A tryptophan on a β-strand, with a phenylalanine and a histidine nearby, is the landmark of this site on a bacterial glyoxalase/bleomycin resistance/dioxygenase family protein. Every structure and binding effect here was computed rather than measured.

Target sequence: MTKMHLSLRVADLERSVEFYRAFFGVEPHKTRPGYVNFLLSQPPLKFAITQHPNPVEAGAGSLDHLGFQVDGTEELEATKRRLKAAGLATFDETNTTCCYAKQDKVWAHDPDGNEWEIYVLTDDLEDDFEHDHAGNELKEGAELIPIQAAHRCCG

Starting 68-residue minibinder: SEFEREQARQVREARRLVENPSPANLDRAAAILRDVIRKTVRVTQLTETSFRDFREAKDLLRQARALQ

Co-folded model of the target and the binder:
Amino acid sequence: MTKMHLSLRVADLERSVEFYRAFFGVEPHKTRPGYVNFLLSQPPLKFAITQHPNPVEAGAGSLDHLGFQVDGTEELEATKRRLKAAGLATFDETNTTCCYAKQDKVWAHDPDGNEWEIYVLTDDLEDDFEHDHAGNELKEGAELIPIQAAHRCCG
Amino acid sequence: SEFEREQARQVREARRLVENPSPANLDRAAAILRDVIRKTVRVTQLTETSFRDFREAKDLLRQARALQ
Repeated sequence: MTKMHLSLRVADLERSVEFYRAFFGVEPHKTRPGYVNFLLSQPPLKFAITQHPNPVEAGAGSLDHLGFQVDGTEELEATKRRLKAAGLATFDETNTTCCYAKQDKVWAHDPDGNEWEIYVLTDDLEDDFEHDHAGNELKEGAELIPIQAAHRCCG
Repeated sequence: SEFEREQARQVREARRLVENPSPANLDRAAAILRDVIRKTVRVTQLTETSFRDFREAKDLLRQARALQ
């Protein structure tokens, strides 16, 4: 099974391990001097953190944010409860229109200031009644959302 | 809250310094912005205003480093 691999430089490995243990809800997979990783099955992810004396600070590189799209509102709410119980710095956004869909999400920030977005799509902005007429009333394209309005929350 | 007001004040000061870039101003802006980021990641709940200011602080720090 193919899996995503991410690796970050962190200023304080122990502090980052405590954050990511709570954020992912799993224990580390491998621990070595100056190195820890986590293995997730859903989604398939190998996530590594390496302690560096002078890591690149948040806001000094090109990475804007990281994230997961979860399957449903129940998973999002369970995630929010876990993050809040762990005392993580979070911010909720609900019913936000982004990238042609309604979204609910929570943001979290790691100890180095990297943003993590966890979100669910809550509404499909497609016109569903046109899909129910097999070939009889097909329209070219769905209703277009102005690009400026649709892109505000995408960054 | 007092946290939000101080955060907003710090971001405004850093923005002014980045808009008038000199080596001293950019160093000071970066120091202010690092402080904002460090304090904000310790807060258990963020308001929309505080979250927006936090994002701007990161953008300003990126701008300050790029100008140096």

Each design was built on the reference, meaning the best design so far. Mutated positions are the binder's, and the residues they contact are the target's.

## Design 1: R34A+L46I+K58D

R34 and K58 formed salt bridges with target E57 and E115, and L46 made a backbone hydrogen bond with T90. Introduced into the starting binder, these mutations produced a predicted loss in binding. No reliable pose emerged, but removing both positive charges and placing an acid near target E115 plausibly hurt.

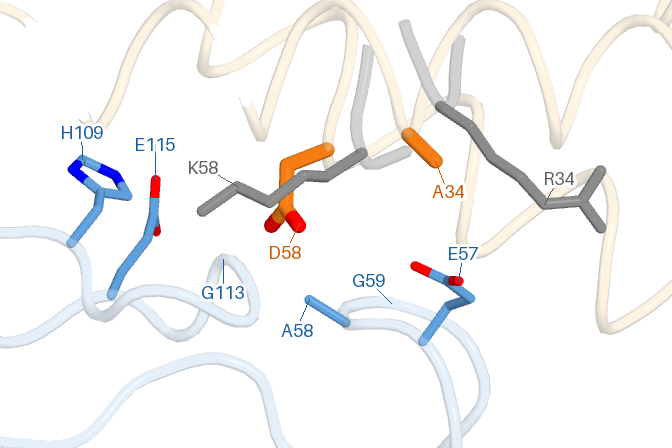
K58D and R34A near target E57 and E115, with old side chains gray, new ones orange and target residues blue. Throughout, dashed lines are the polar contacts of just the one model drawn; the text goes by what most predictions agree on, which may be fewer bonds.

## Design 2: R42N+F54L+R55I

R42 grazed target R15, F54 rested on H109, and R55 lay against W107 while pairing with E115. Checked in silico, the trio looked like a downgrade. The binder could not be placed with confidence, and no single mutation can be blamed.

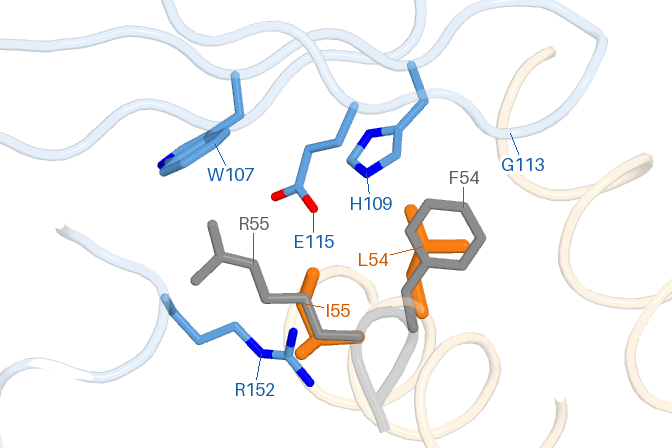
R55I and F54L near target W107, H109 and E115.

## Design 3: R42Y

Loop residue R42 had only that glancing contact with target R15. In the R42Y variant, predicted binding was about as strong as in the reference. The pose was too uncertain to interpret, and the starting binder stayed the reference.

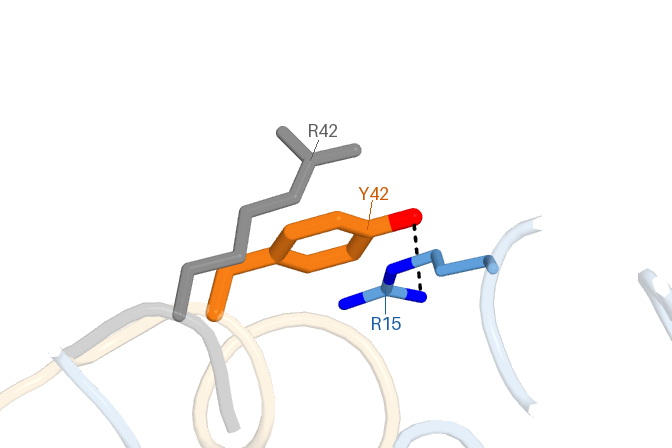
R42Y beside target R15.

## Design 4: L46I

L46, in the same loop, held target T90 through its backbone. According to the model, L46I appeared to boost binding, and it became the reference. I46 nestled against target A89, T90, F91 and H109, so broader side-chain packing may explain the gain.

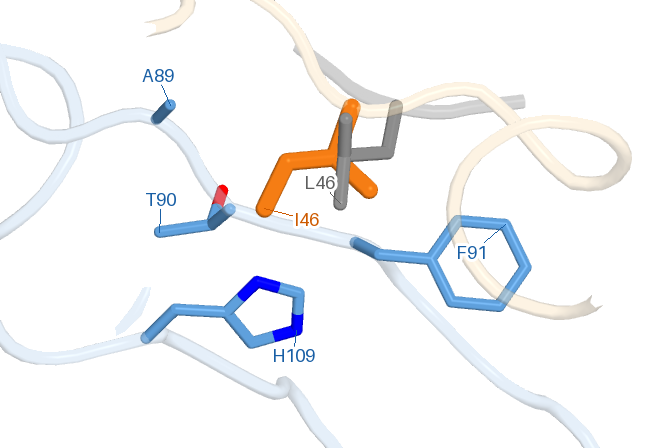
L46I among target A89, T90, F91 and H109.

## Design 5: T44G+I46L+K58R

T44 skimmed target A89, I46 covered the patch just described, and K58 bonded to E115 and the G113 backbone. These mutations tightened the binder's predicted grip, and all were carried forward, including the return to leucine.

G44 made a backbone hydrogen bond with target G87, while R58 kept the lysine's partners and added the D64 backbone. Binder V41 and Q45 gained hydrogen bonds to target A89 and D92. Glycine's flexibility and arginine's reach could both have helped, though neither was tested alone.

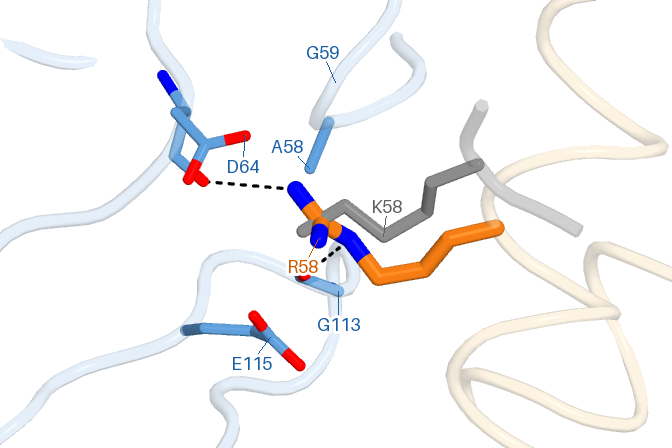
K58R near target D64, G113 and E115.

## Design 6: G44V+F51R+F54T

G44 bonded to target G87, F51 lay on F91, W107 and H109, and F54 covered H109 and G113. Introduced into the reference, the set produced a large loss in computed binding. V44 had no stable contact and T54 retained only H109. R51 still met F91 and W107 and gained a salt bridge with E115, which apparently could not offset the lost rings and loop bond.

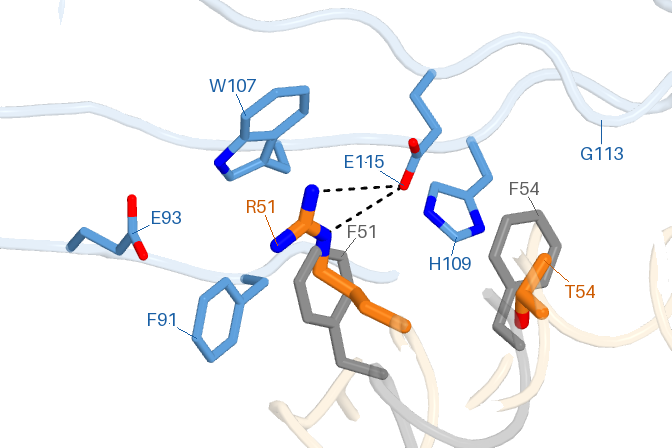
F51R and F54T near target F91, W107, H109 and E115.

## Design 7: V43E

V43 shared a backbone hydrogen bond with target G87. Checked computationally, V43E looked like a step down. E43 merely brushed G87 and A89, while binder G44 picked up a bond to target T90, suggesting that the loop had shifted unfavorably.

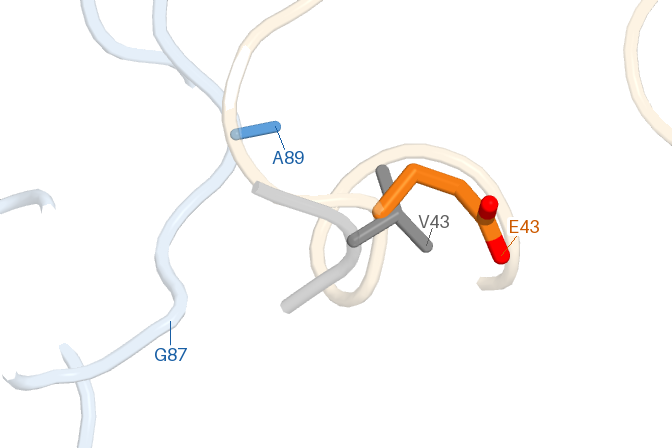
V43E beside target G87 and A89.

## Design 8: V41T

V41, ending the second helix, sat against target F19 and P111 and bonded to the A89 backbone. With V41T, modelled binding roughly matched the reference, which was retained. T41 kept A89 and P111, trading F19 for a hydrogen bond to R15. Threonine's valine-like branching probably made this tolerable.

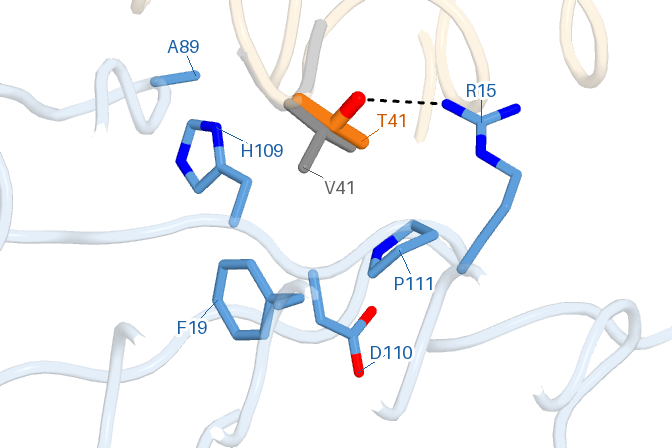
V41T near target R15, F19, A89 and P111.

## Design 9: G44T+R58K+Q63E

G44 held target G87, R58 engaged D64, G113 and E115, and Q63 had no consistent partner. In the prediction, the combination appeared to compromise binding severely. T44 bonded to A89 instead, K58 lost D64, and E63 remained unengaged. Binder V41 and Q45 also lost their hydrogen bonds. Undoing the mutations kept from design 5 is the likely cause, although Q63E may have contributed.

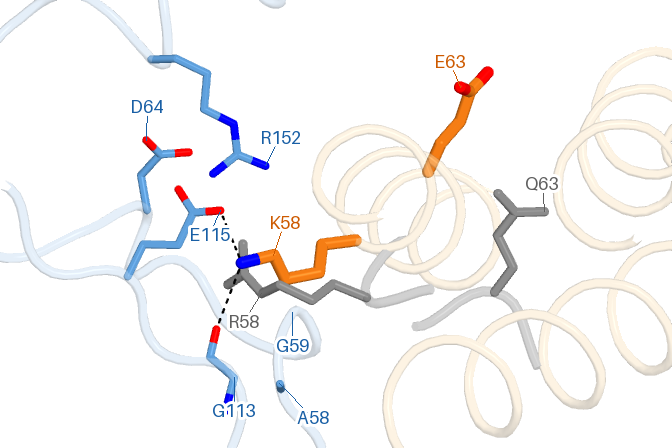
R58K and Q63E with target D64, G113 and E115.

## Design 10: R42Y

By now R42 leaned on target L88 and bonded to the E18 and A86 backbones. Swapping in tyrosine greatly tightened the predicted grip, giving a new reference. Y42 lay against E18 and L88 and hydrogen-bonded to the F19 backbone. The same mutation was neutral in design 3, so the intervening changes may have positioned the loop to use the ring.

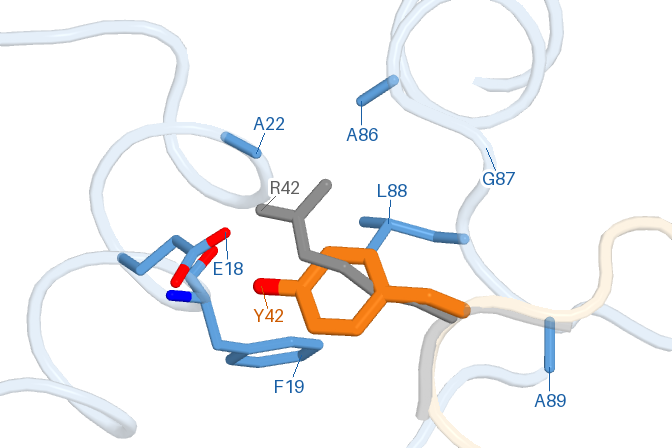
R42Y near target E18, F19 and L88.

## Design 11: V41D+F51L+L61E

V41 touched target F19 and P111, F51 touched F91 and W107, and L61 touched E57. Introduced together, the mutations produced a large predicted loss in binding, with no dependable pose. Putting one acid in a nonpolar niche and another beside target E57 could both be costly.

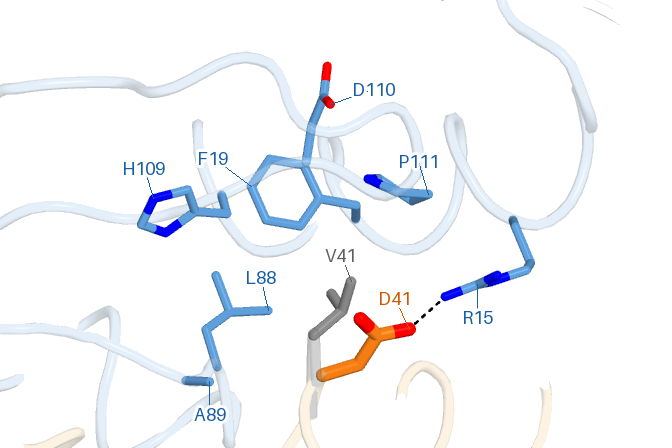
V41D near target F19, D110 and P111.

## Design 12: R38G+F51Y+R55Q

R38 sat against the like-charged target R15, F51 against F91 and W107, and R55 paired with E115. In silico, this looked like a downgrade. The G38 backbone bonded to R15, Y51 kept the aromatic contacts, and both Y51 and Q55 hydrogen-bonded to E115. These neutral bonds may have been poor replacements for the salt bridge, and glycine may have destabilized the helix.

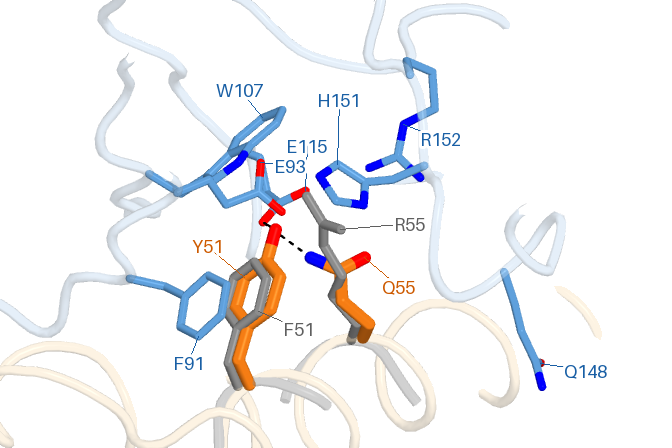
F51Y and R55Q near target F91, W107 and E115.

## Design 13: R38Y+Q45E+L46K

R38 adjoined target R15, Q45 hydrogen-bonded to D92, and L46 lay along A89 and T90. In this variant, computed binding was far weaker than in the reference. Without a trustworthy pose, repulsion between E45 and target D92, or a charge replacing leucine, remain only possible explanations.

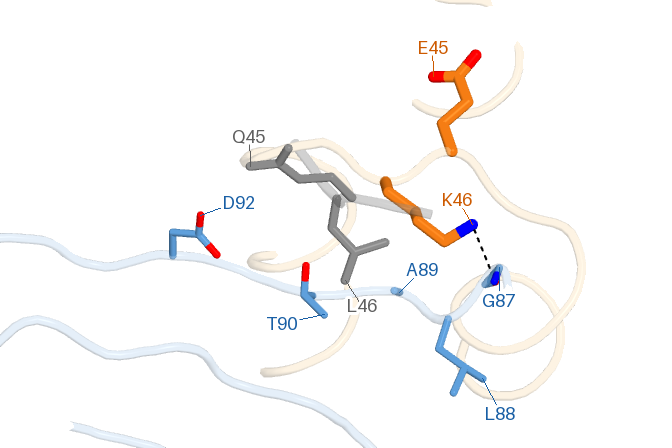
L46K and Q45E near target A89, T90 and D92.

## Design 14: F54H

F54, on the third helix, spanned target H109, G113 and E115. As modelled, F54H appeared to compromise binding badly. H54 reached only H109, and binder T40 lost its own contact with that residue. This spot seems to need a broad nonpolar ring, which a smaller, polar histidine cannot supply.

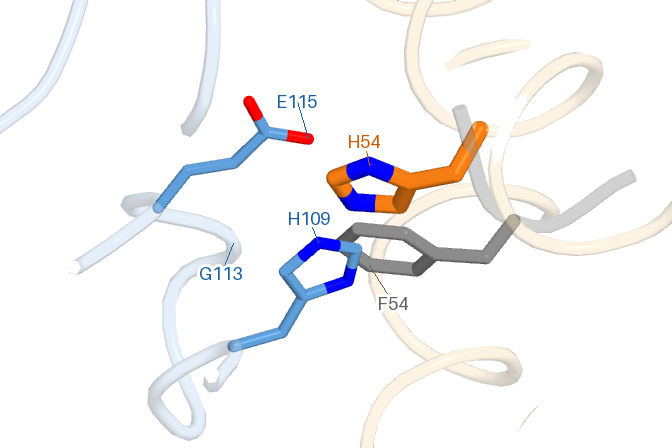
F54H beside target H109, G113 and E115.

## Design 15: V41W+Y42F+F51L

V41 sat against target F19 and P111, Y42 bonded to the F19 backbone, and F51 bridged F91 and W107. The mutations sharply loosened the predicted grip. W41 touched more of the target, but F42 lacked the F19 bond and L51 lost W107. The bulky tryptophan may have displaced its neighbors, though the individual effects cannot be separated.

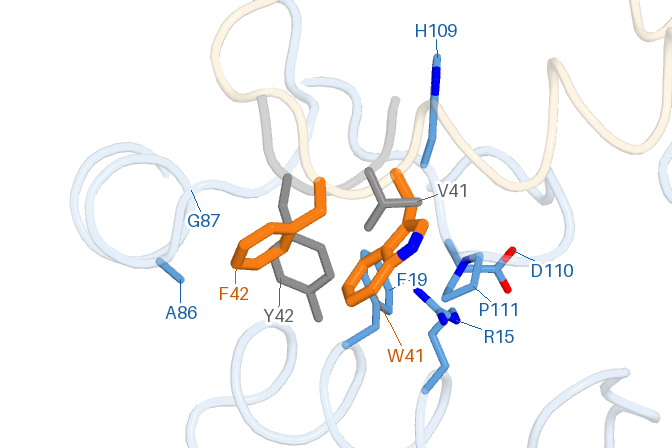
V41W and Y42F near target R15, F19, G87 and P111.

## Design 16: V41S

V41 combined its nonpolar contacts with a backbone bond to target A89. Introduced into the reference, V41S produced a loss in modelled binding. S41 kept A89 and P111 but left F19 for H109 and D110, and binder Y42 and Q45 lost their hydrogen bonds. Since threonine was tolerated, the missing branch probably mattered more than the hydroxyl.

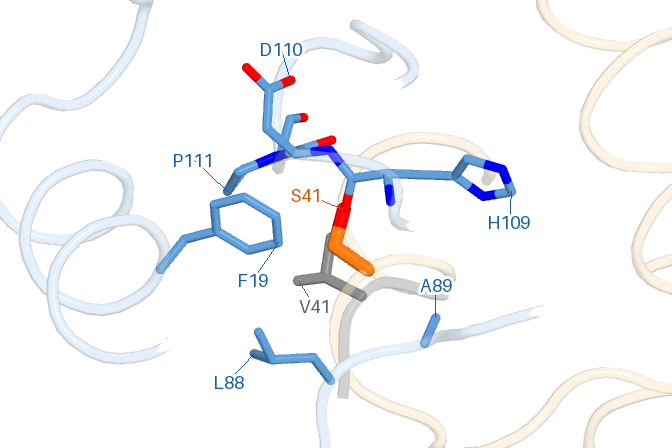
V41S near target F19, H109, D110 and P111.

## Design 17: I37L+F51M+D59K

I37 lightly touched target H109 through G113, F51 rested on F91 and W107, and D59 had no lasting contact. Checked in silico, this looked like a major downgrade. L37 met G113 and M51 kept both aromatic partners, while binder T40 left target H109. The contacts do not readily explain so large a drop.

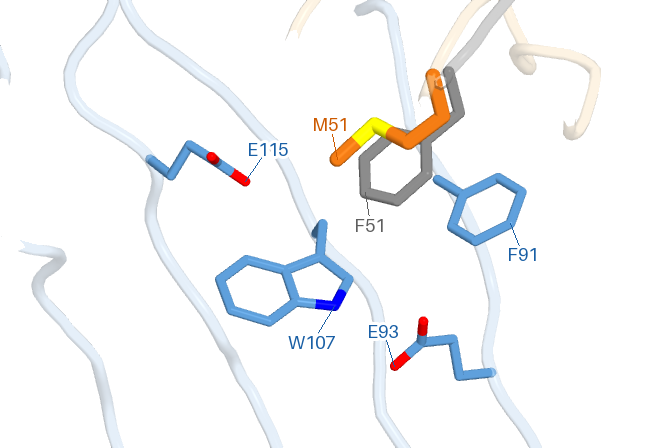
F51M near target F91 and W107.

## Design 18: R62Q

R62 lay on target G59 and bonded to its backbone. In the R62Q variant, predicted binding was about as strong as in the reference, so arginine stayed. Q62 only grazed G59 and G61, suggesting that this contact contributed little.

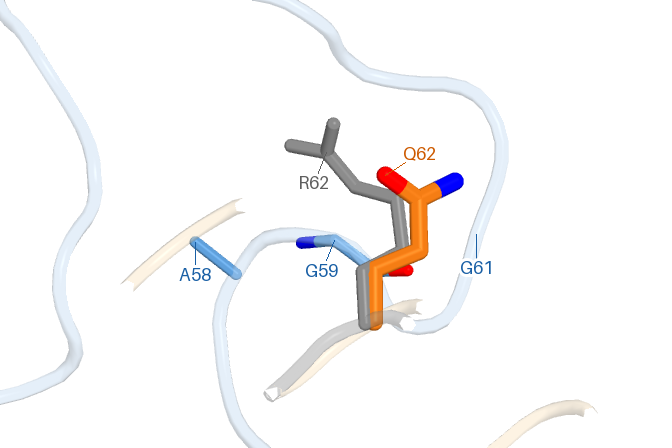
R62Q beside target G59 and G61.

## What the target wants

The best predicted binder was design 10, which carried R42Y+T44G+K58R and was computed to bind far better than the start, with a confidently modelled interface.

Final sequence: SEFEREQARQVREARRLVENPSPANLDRAAAILRDVIRKTVYVGQLTETSFRDFREARDLLRQARALQ

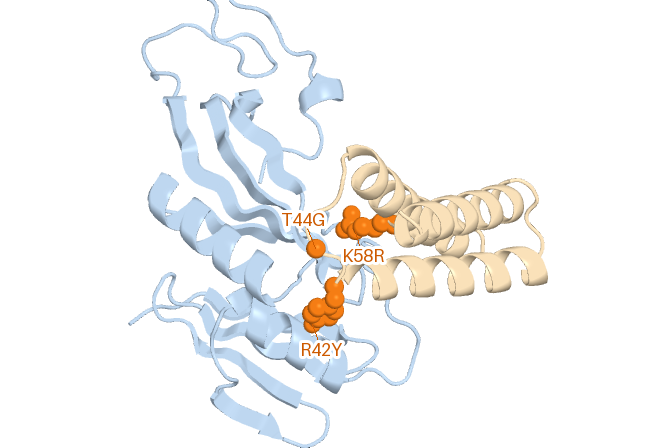
The final complex, with the target pale blue, the binder pale orange and side chains that differ from the start as orange spheres.

The predictions favor a binder whose residues 41 to 46 pair backbone to backbone with target G87, A89 and T90. They prefer a small branched side chain at 41, valine over glutamate at 43, and tyrosine at 42 once G44 and R58 are present. Q45 and L46 complete that loop.

On the third helix, they favor phenylalanine at 54 over target H109. Phenylalanine at 51 against target F91 and W107, and arginines at 55 and 58 near target E115, also look preferable, although that evidence comes from combined mutations. Binder position 62 tolerated glutamine. The predictions argue against serine at 41 and histidine at 54 and, less certainly, against branching at 44, bulk or charge at 41, and acids facing target E57, D92 or E115.